The target is an archaeal Pcc1-like subunit of KEOPS, a complex involved in tRNA modification. The site is an exposed strand of its beta sheet, together with the neighboring strands, a helix and the connecting loops.

Target sequence: MIYGEFEIELGEHSGIIYNSLIPELRNIPSQKSNIYLALDGGTVKIRAEAEDIVSLRAALNTWLRFIKIAYDMVVIK

The binder is a nanobody, numbered sequentially along its chain rather than by an antibody scheme.

Starting sequence: QVQLVESGGGLVQPGGSLRLSCAASGIDLEFSILGWYRQAPGKQRELVARSISDDTTNYADSVKGRFTISRDNDKSTVYLQMNSLKPEDTAVYYCNIDEVKNGNEEDNESWGQGTQVTVSS

Modelled complex:
């Protein structure tokens, strides 16, 4: 297993965005990959564990897209 | 596997203080929601304190201003500082840790065995 992490400073919107991601996280089976979510002040952090770099890239890109969607819904009309 | 061990309970006089600890192994507290619950004899278990992060905490109304939940991620330990204790705080206190990861919430949630807190003269 290899892993990657990223964090995004979202300021006052971090809590709402974090909470909107929880349902997406819980619906993903844990068979082949692990995705972890954390909130720290104004920062949302994602950790993905995957078996290879191709799968890791796919996981990180998926979760960045989820955060963008949540951000657009909260910040941009 | 995940193991939670509570400590720090005991007998204390009204107005006193206790600090509960919950030592966690096999889990990363950074990616976890932390909680303390309590259950008095003949009553349902109730939420006392919950922490998503250091900045995001919730408390039962009966303990606000008196109890503080905190964490030390490097030591994998969750704390509950209990001040100005009252007889009605007498209960078994349980540590609860919920790993925020994919999969069933029930599979990612862990409970300690509990520590007794008794507030009496």
């Amino acid at each position: 297993m290899i892993y990657g992490e990223f964090e995004i400073e979202l300021g006052e919107h971090s809590g709402i965005i974090y909470n909107s991601l929880i349902p997406e996280l819980r619906n993903i089976p844990s068979q082949k990959s692990n995705i972890y979510l954390a909130l720290d002040g104004g920062t949302v952090k994602i950790r993905a564990e995957a078996e290879d770099i191709v799968s890791l890239r796919a996981a990180l890109n998926t979760w960045l897209r989820f955060i963008k969607i949540a951000y657009d819904m909260v910040v941009i009309k | 596997q995940v193991q939670l061990v509570e400590s720090g309970g005991g007998l204390v006089q009204p107005g006193g203080s206790l600090r509960l600890s919950c030592a966690a192994s096999g889990i990363d507290l950074e990616f976890s929601i932390l909680g303390w619950y309590r259950q008095a004899p003949g009553k349902q278990r109730e939420l006392v304190a919950r922490s998503i992060s250091d900045d995001t905490t919730n408390y039962a109304d009966s303990v606000k201003g008196r109890f503080t939940i905190s964490r030390d991620n490097d030591k994998s330990t969750v704390y509950l500082q209990m001040n100005s204790l009252k007889p009605e705080d007498t209960a078994v206190y349980y540590c609860n840790i919920d790993e925020v990861k994919n999969g069933n919430e029930e599979d990612n949630e862990s409970w300690g065995q509990g520590t007794q807190v008794t507030v009496s003269s």

The nanobody's CDR3 loop runs beside target residues N34 to L37, CDR1 covers the sheet around target Y36 and R47, and CDR2 reaches target Y18 and L39. Every structure and outcome here is computed, and none has been measured. Each mutant is built from the best design so far, the incumbent, and compared with it. Replacements are always in the binder.

## Mutant 1: N108->D

N108, in CDR3, only grazes target R26. The binder with N108->D is predicted to match the incumbent, which stays. The aspartate finds no lasting partner, so a negative charge here seems to offer little.

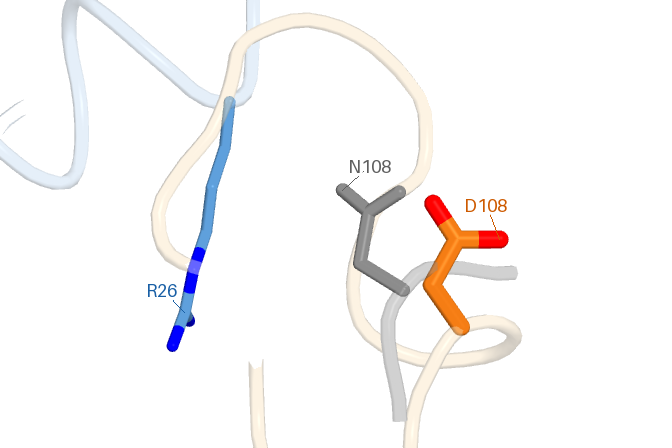
N108->D near target R26, with the old side chain gray, the new one orange and target residues blue. Only one of the repeated predictions is pictured each time, with dashes for its possible hydrogen bonds; the text follows the consensus of the predictions, so the two can differ.

## Mutant 2: E99->L

E99, in CDR3, has a hydrogen bond to target R26 involving the backbone. E99->L is probably tighter than the incumbent in the model, and is carried forward. Leucine rests against target Y36, and binder N102 gains a hydrogen bond to the backbone of target I28. An aromatic ring likely suits a hydrocarbon neighbor better than a carboxylate.

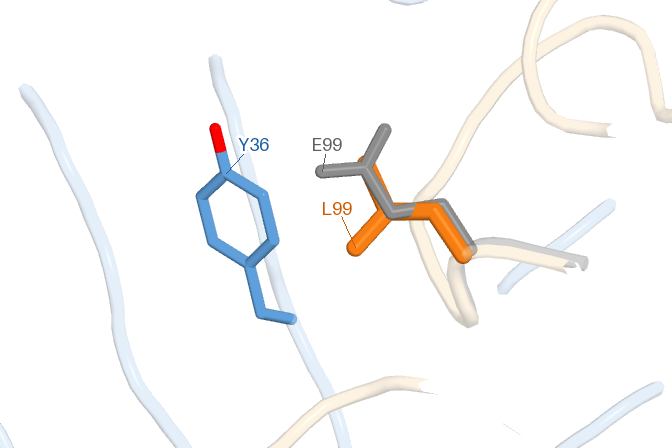
E99->L beside target Y36.

## Mutant 3: E30->G, F31->R, N102->V

E30 forms a salt bridge with target K45, and F31 lies across target Y36, L37, A38, K45 and R47. N102 nestles against target L25 and I28, hydrogen bonding to the backbone of target I28, P29, S33 and I35.

In this variant, the predicted bond with the target is far weaker than in the incumbent. The model cannot place it reliably. A charge pair, an aromatic ring and a hydrogen-bonding amide go at once, so the blame cannot be divided.

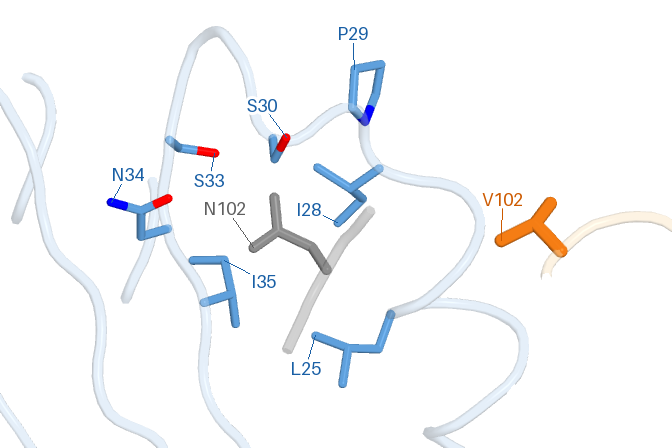
N102->V overlaid on the earlier pose, near target L25, I28 and I35.

## Mutant 4: S53->R, N102->Y

S53, in CDR2, skims target L39, D40 and G41, while N102 holds its backbone hydrogen bonds. The binder with both replacements is predicted to underperform the incumbent badly, and has no dependable docking. Tyrosine may be too bulky for the asparagine's niche, though the arginine could contribute.

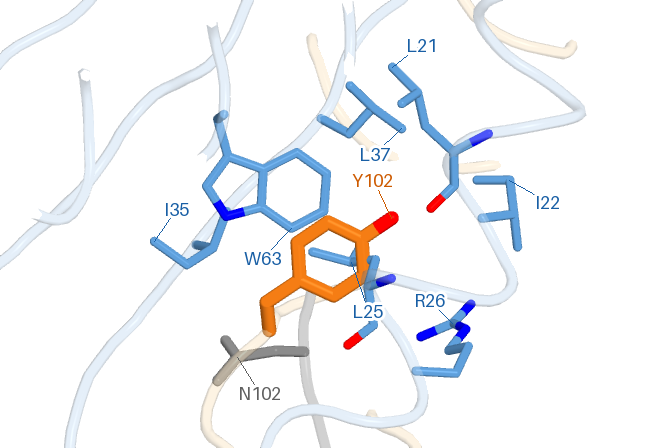
N102->Y overlaid on the earlier pose, near target L25, I35 and W63.

## Mutant 5: G103->W

G103, in CDR3, shares a backbone hydrogen bond with target I28. The model flags G103->W as probably looser than the incumbent. Tryptophan only brushes target R26 and S30, while both G103 and N102 lose their hydrogen bonds to target I28. The loop may need a backbone shape that glycine adopts most easily.

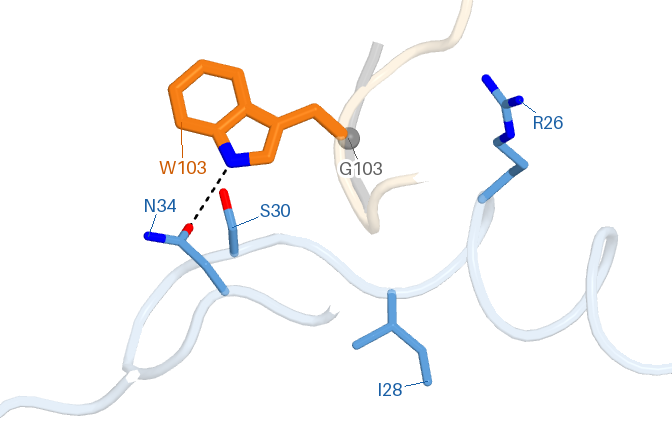
G103->W near target R26, I28 and S30.

## Mutant 6: K101->M

K101 lies against target N34 and Y36, with hydrogen bonds to N34 and, through the backbone, target R26. In the K101->M variant, the computed bond with the target is weaker than in the incumbent. Methionine keeps the nonpolar contacts but loses the hydrogen bond to N34, and binder N102 also sheds contacts. Lysine's polar tip appears to matter.

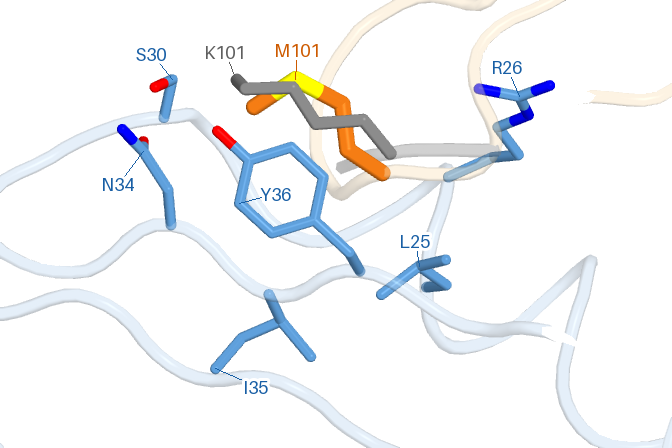
K101->M beside target N34 and Y36.

## Mutant 7: F31->V, L99->A

F31 and L99 both touch target Y36, with F31 spreading over the surrounding sheet. The binder with these replacements is predicted to fall far short of the incumbent. No trustworthy complex emerges. Shrinking both side chains probably uncovers the patch around Y36, but neither is tested alone.

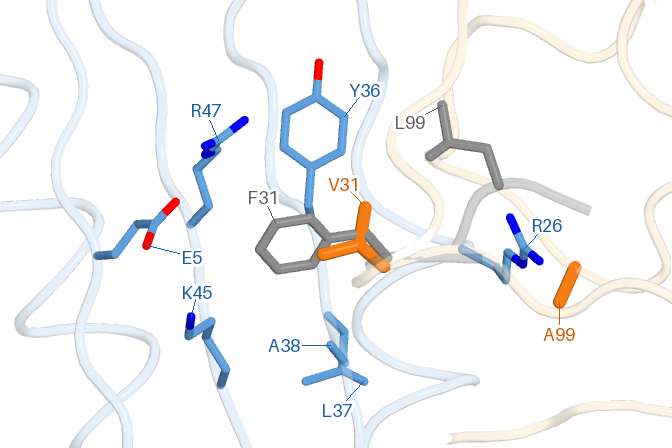
F31->V and L99->A overlaid on the earlier pose, around target Y36, A38 and R47.

## Mutant 8: G103->R

The contact at stake is again G103's backbone hydrogen bond with target I28. G103->R is probably much looser than the incumbent, the model suggests, and its placement is uncertain. A second, chemically different side chain points to the loss of glycine itself as the likely cost.

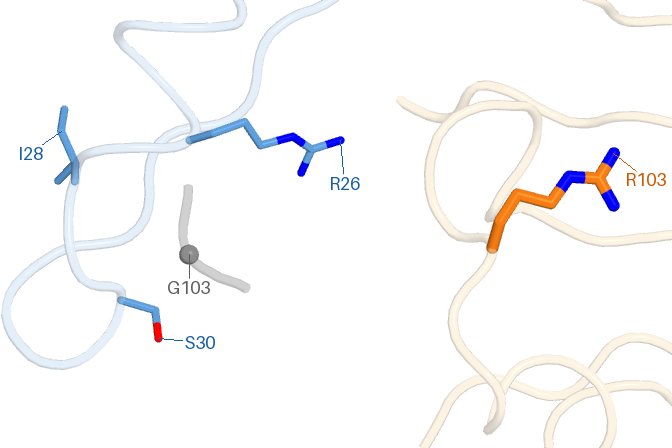
G103->R overlaid on the earlier pose, near target R26, I28 and S30.

## Mutant 9: T56->H, N104->G

T56, in CDR2, just reaches target L39, and N104, in CDR3, has no regular partner. In this variant, the predicted bond is stronger than in the incumbent, and both replacements are kept.

Histidine settles against target L39, G104 skims target R26, and binder L99 gains a backbone hydrogen bond with R26. Better coverage of L39, a more pliable loop or both could be responsible.

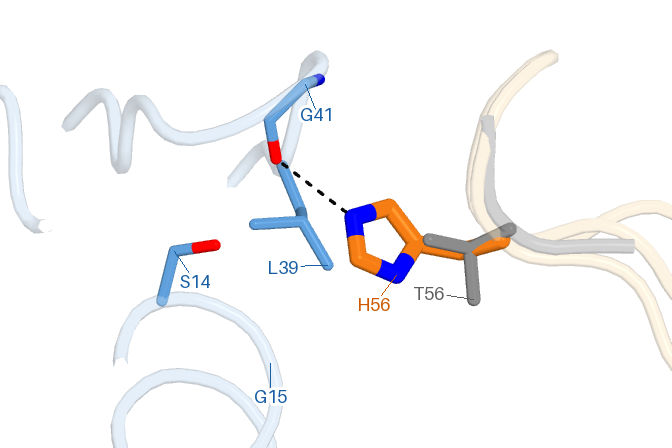
T56->H near target L39 and G41.

## Mutant 10: G103->I

G103, now followed by another glycine, still pairs with the backbone of target I28. The binder with G103->I is predicted to underperform the incumbent by a wide margin.

Isoleucine keeps that hydrogen bond, adds one to target S30 and leans on target R26. However, binder N102 loses its contact with the I28 side chain and its hydrogen bond to target P29. Disturbing this neighbor may outweigh the gains.

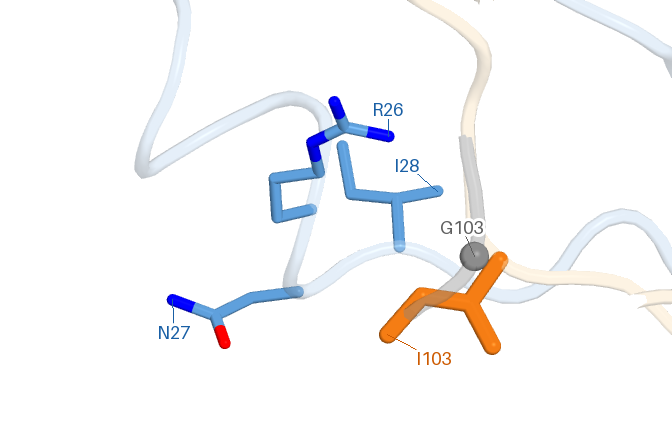
G103->I near target R26, N27 and I28.

## Mutant 11: L29->F, G103->Q

L29, in CDR1, makes no consistent target contact, and G103 bonds to target I28. The model flags this pair as probably far looser than the incumbent, with no convincing placement. Earlier results make the lost glycine the main suspect, although L29->F is not cleared.

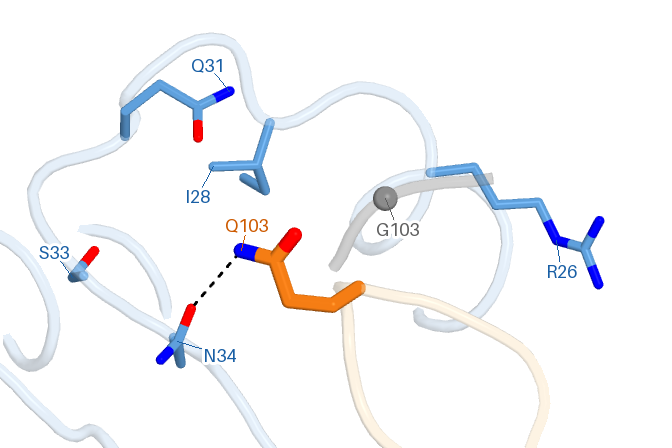
G103->Q near target R26, I28 and Q31.

## Mutant 12: L29->F, I52->V, G103->Q

The same pair is joined by a replacement at I52, which touches target Y18 and L39. In this variant, the modelled bond is much weaker than in the incumbent.

Valine reaches only Y18, and neither F29 nor Q103 engages the target. Binder L99 and K101 lose their backbone hydrogen bonds with target R26. Since the pair already fares poorly, little can be concluded about valine.

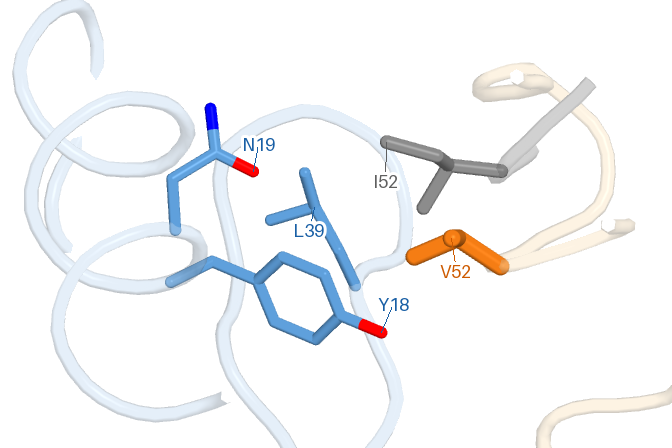
I52->V near target Y18 and L39.

## Mutant 13: D28->L, H56->Y, D98->N

D28 began with a salt bridge to target R47 but has no stable contact in the incumbent. H56 touches target L39, and D98 forms a salt bridge with target R26. The binder with all three replacements is predicted to outbind the incumbent, and takes its place.

L28 lies against target Y36 and R47, while Y56 and N98 make no lasting contact. Binder E105 takes over the salt bridge to R26, though L99 and K101 lose their hydrogen bonds to it. Wider nonpolar coverage of the sheet is a plausible reason for the gain, but no replacement is isolated.

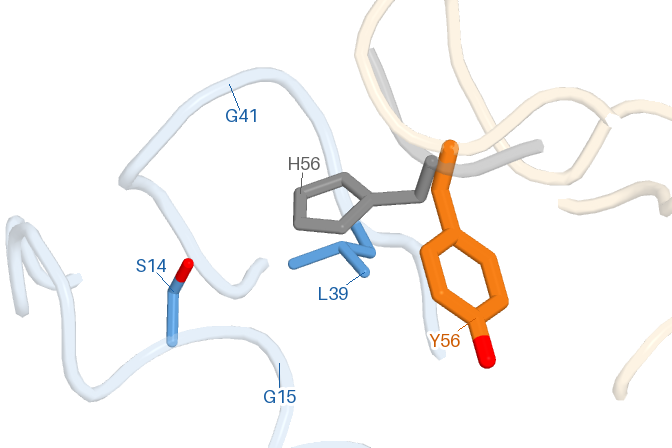
H56->Y near target L39 and G41.

## Mutant 14: S53->R

S53 now sits against target D40. S53->R is probably looser than the incumbent, according to the model. Arginine forms a salt bridge with D40 and also touches target L39, so the contacts do not explain the decline. An exposed charge pair may not repay the cost of immobilizing a long side chain.

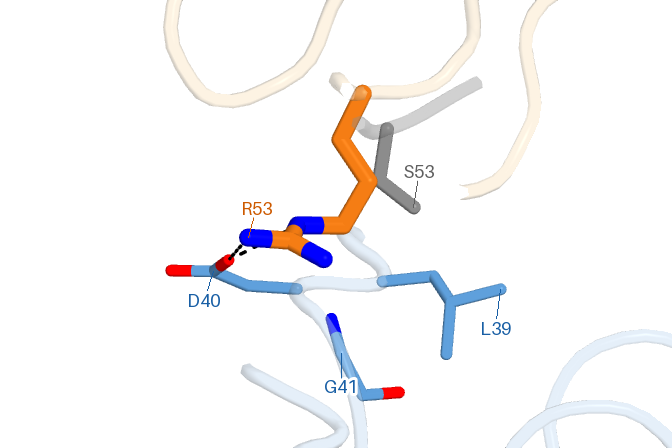
S53->R beside target L39, D40 and G41.

## Mutant 15: E30->D, D54->G, V100->L

E30 lies along target K45 and pairs with its charge, while D54 has no fixed partner. V100 touches target L37 and bonds to its backbone. In this variant, the predicted bond with the target is far weaker than in the incumbent.

D30 keeps the salt bridge but loses the close fit, and G54 stays unengaged. L100 keeps its contacts and also reaches target Y18 and I22. Crowding there is possible, but the contacts identify no clear cause.

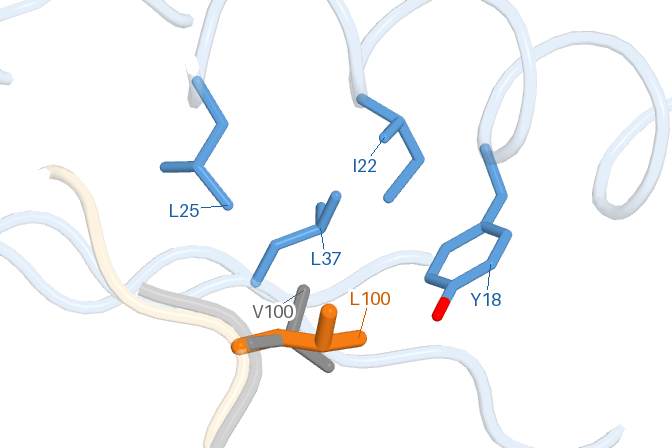
V100->L near target Y18, I22 and L37.

## Mutant 16: L28->F, I52->L, E105->S

L28 touches target Y36 and R47, I52 touches target Y18 and L39, and E105 forms the salt bridge with target R26. The binder with this trio is predicted to underperform the incumbent.

F28 and L52 keep the same partners, but serine scarcely reaches R26. The lost salt bridge is the simplest explanation, though the altered nonpolar shapes may also count.

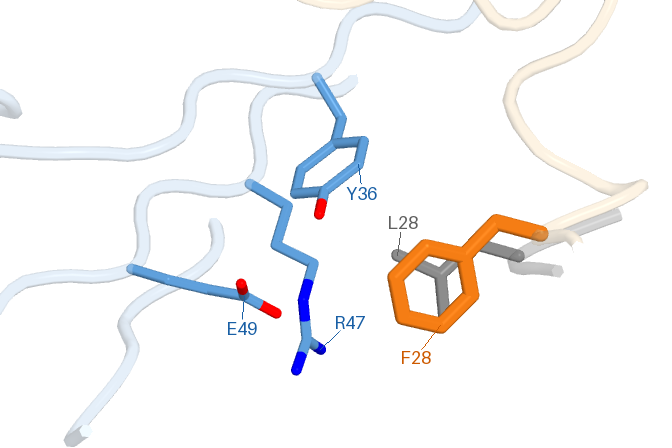
L28->F near target Y36, R47 and E49.

## Mutant 17: N102->K

N102 still hydrogen bonds to the backbone of target I28, P29, S33 and I35. The model flags N102->K as probably much looser than the incumbent.

Lysine keeps the backbone pairing with I35, but its side chain bonds to the backbone of target E24 and N27 instead. Binder K101 loses its hydrogen bond to target N34, and E105 loses its salt bridge. Asparagine's short amide, which both donates and accepts hydrogen bonds, likely fits in a way lysine cannot.

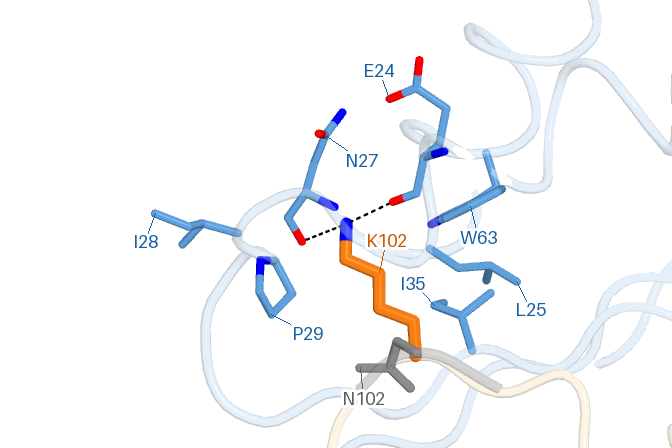
N102->K near target E24, N27 and I35.

## The resulting design

Mutant 13 is the best overall, with a confidently modelled interface and predicted binding far better than the start. Its net replacements are D28->L, T56->Y, D98->N, E99->L and N104->G.

Final sequence: QVQLVESGGGLVQPGGSLRLSCAASGILLEFSILGWYRQAPGKQRELVARSISDDYTNYADSVKGRFTISRDNDKSTVYLQMNSLKPEDTAVYYCNINLVKNGGEEDNESWGQGTQVTVSS

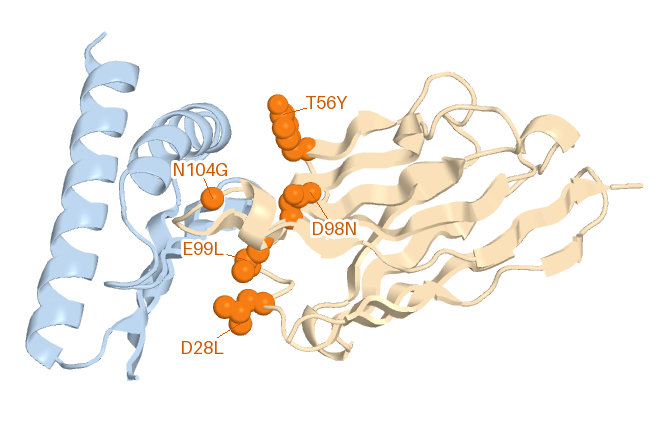
The final complex, with the target pale blue, the binder pale orange and the changed side chains as orange spheres.

The predictions favor a CDR3 that pairs with the target's exposed strand through the backbone of V100 and N102. They favor asparagine at binder position 102, glycine at 103 and lysine's polar tip at 101, facing target N34. Every mutant that changes one of these three loses predicted binding.

Around target Y36, the favored surface is nonpolar, made of binder L28, F31 and L99, though only L99 is tested alone. Binder I52 covers target Y18 and L39, while glutamates at 30 and 105 meet target K45 and R26. The predictions argue against shrinking F31 and L99 together, placing arginine at 53, or trading the fit of CDR3 for extra contacts.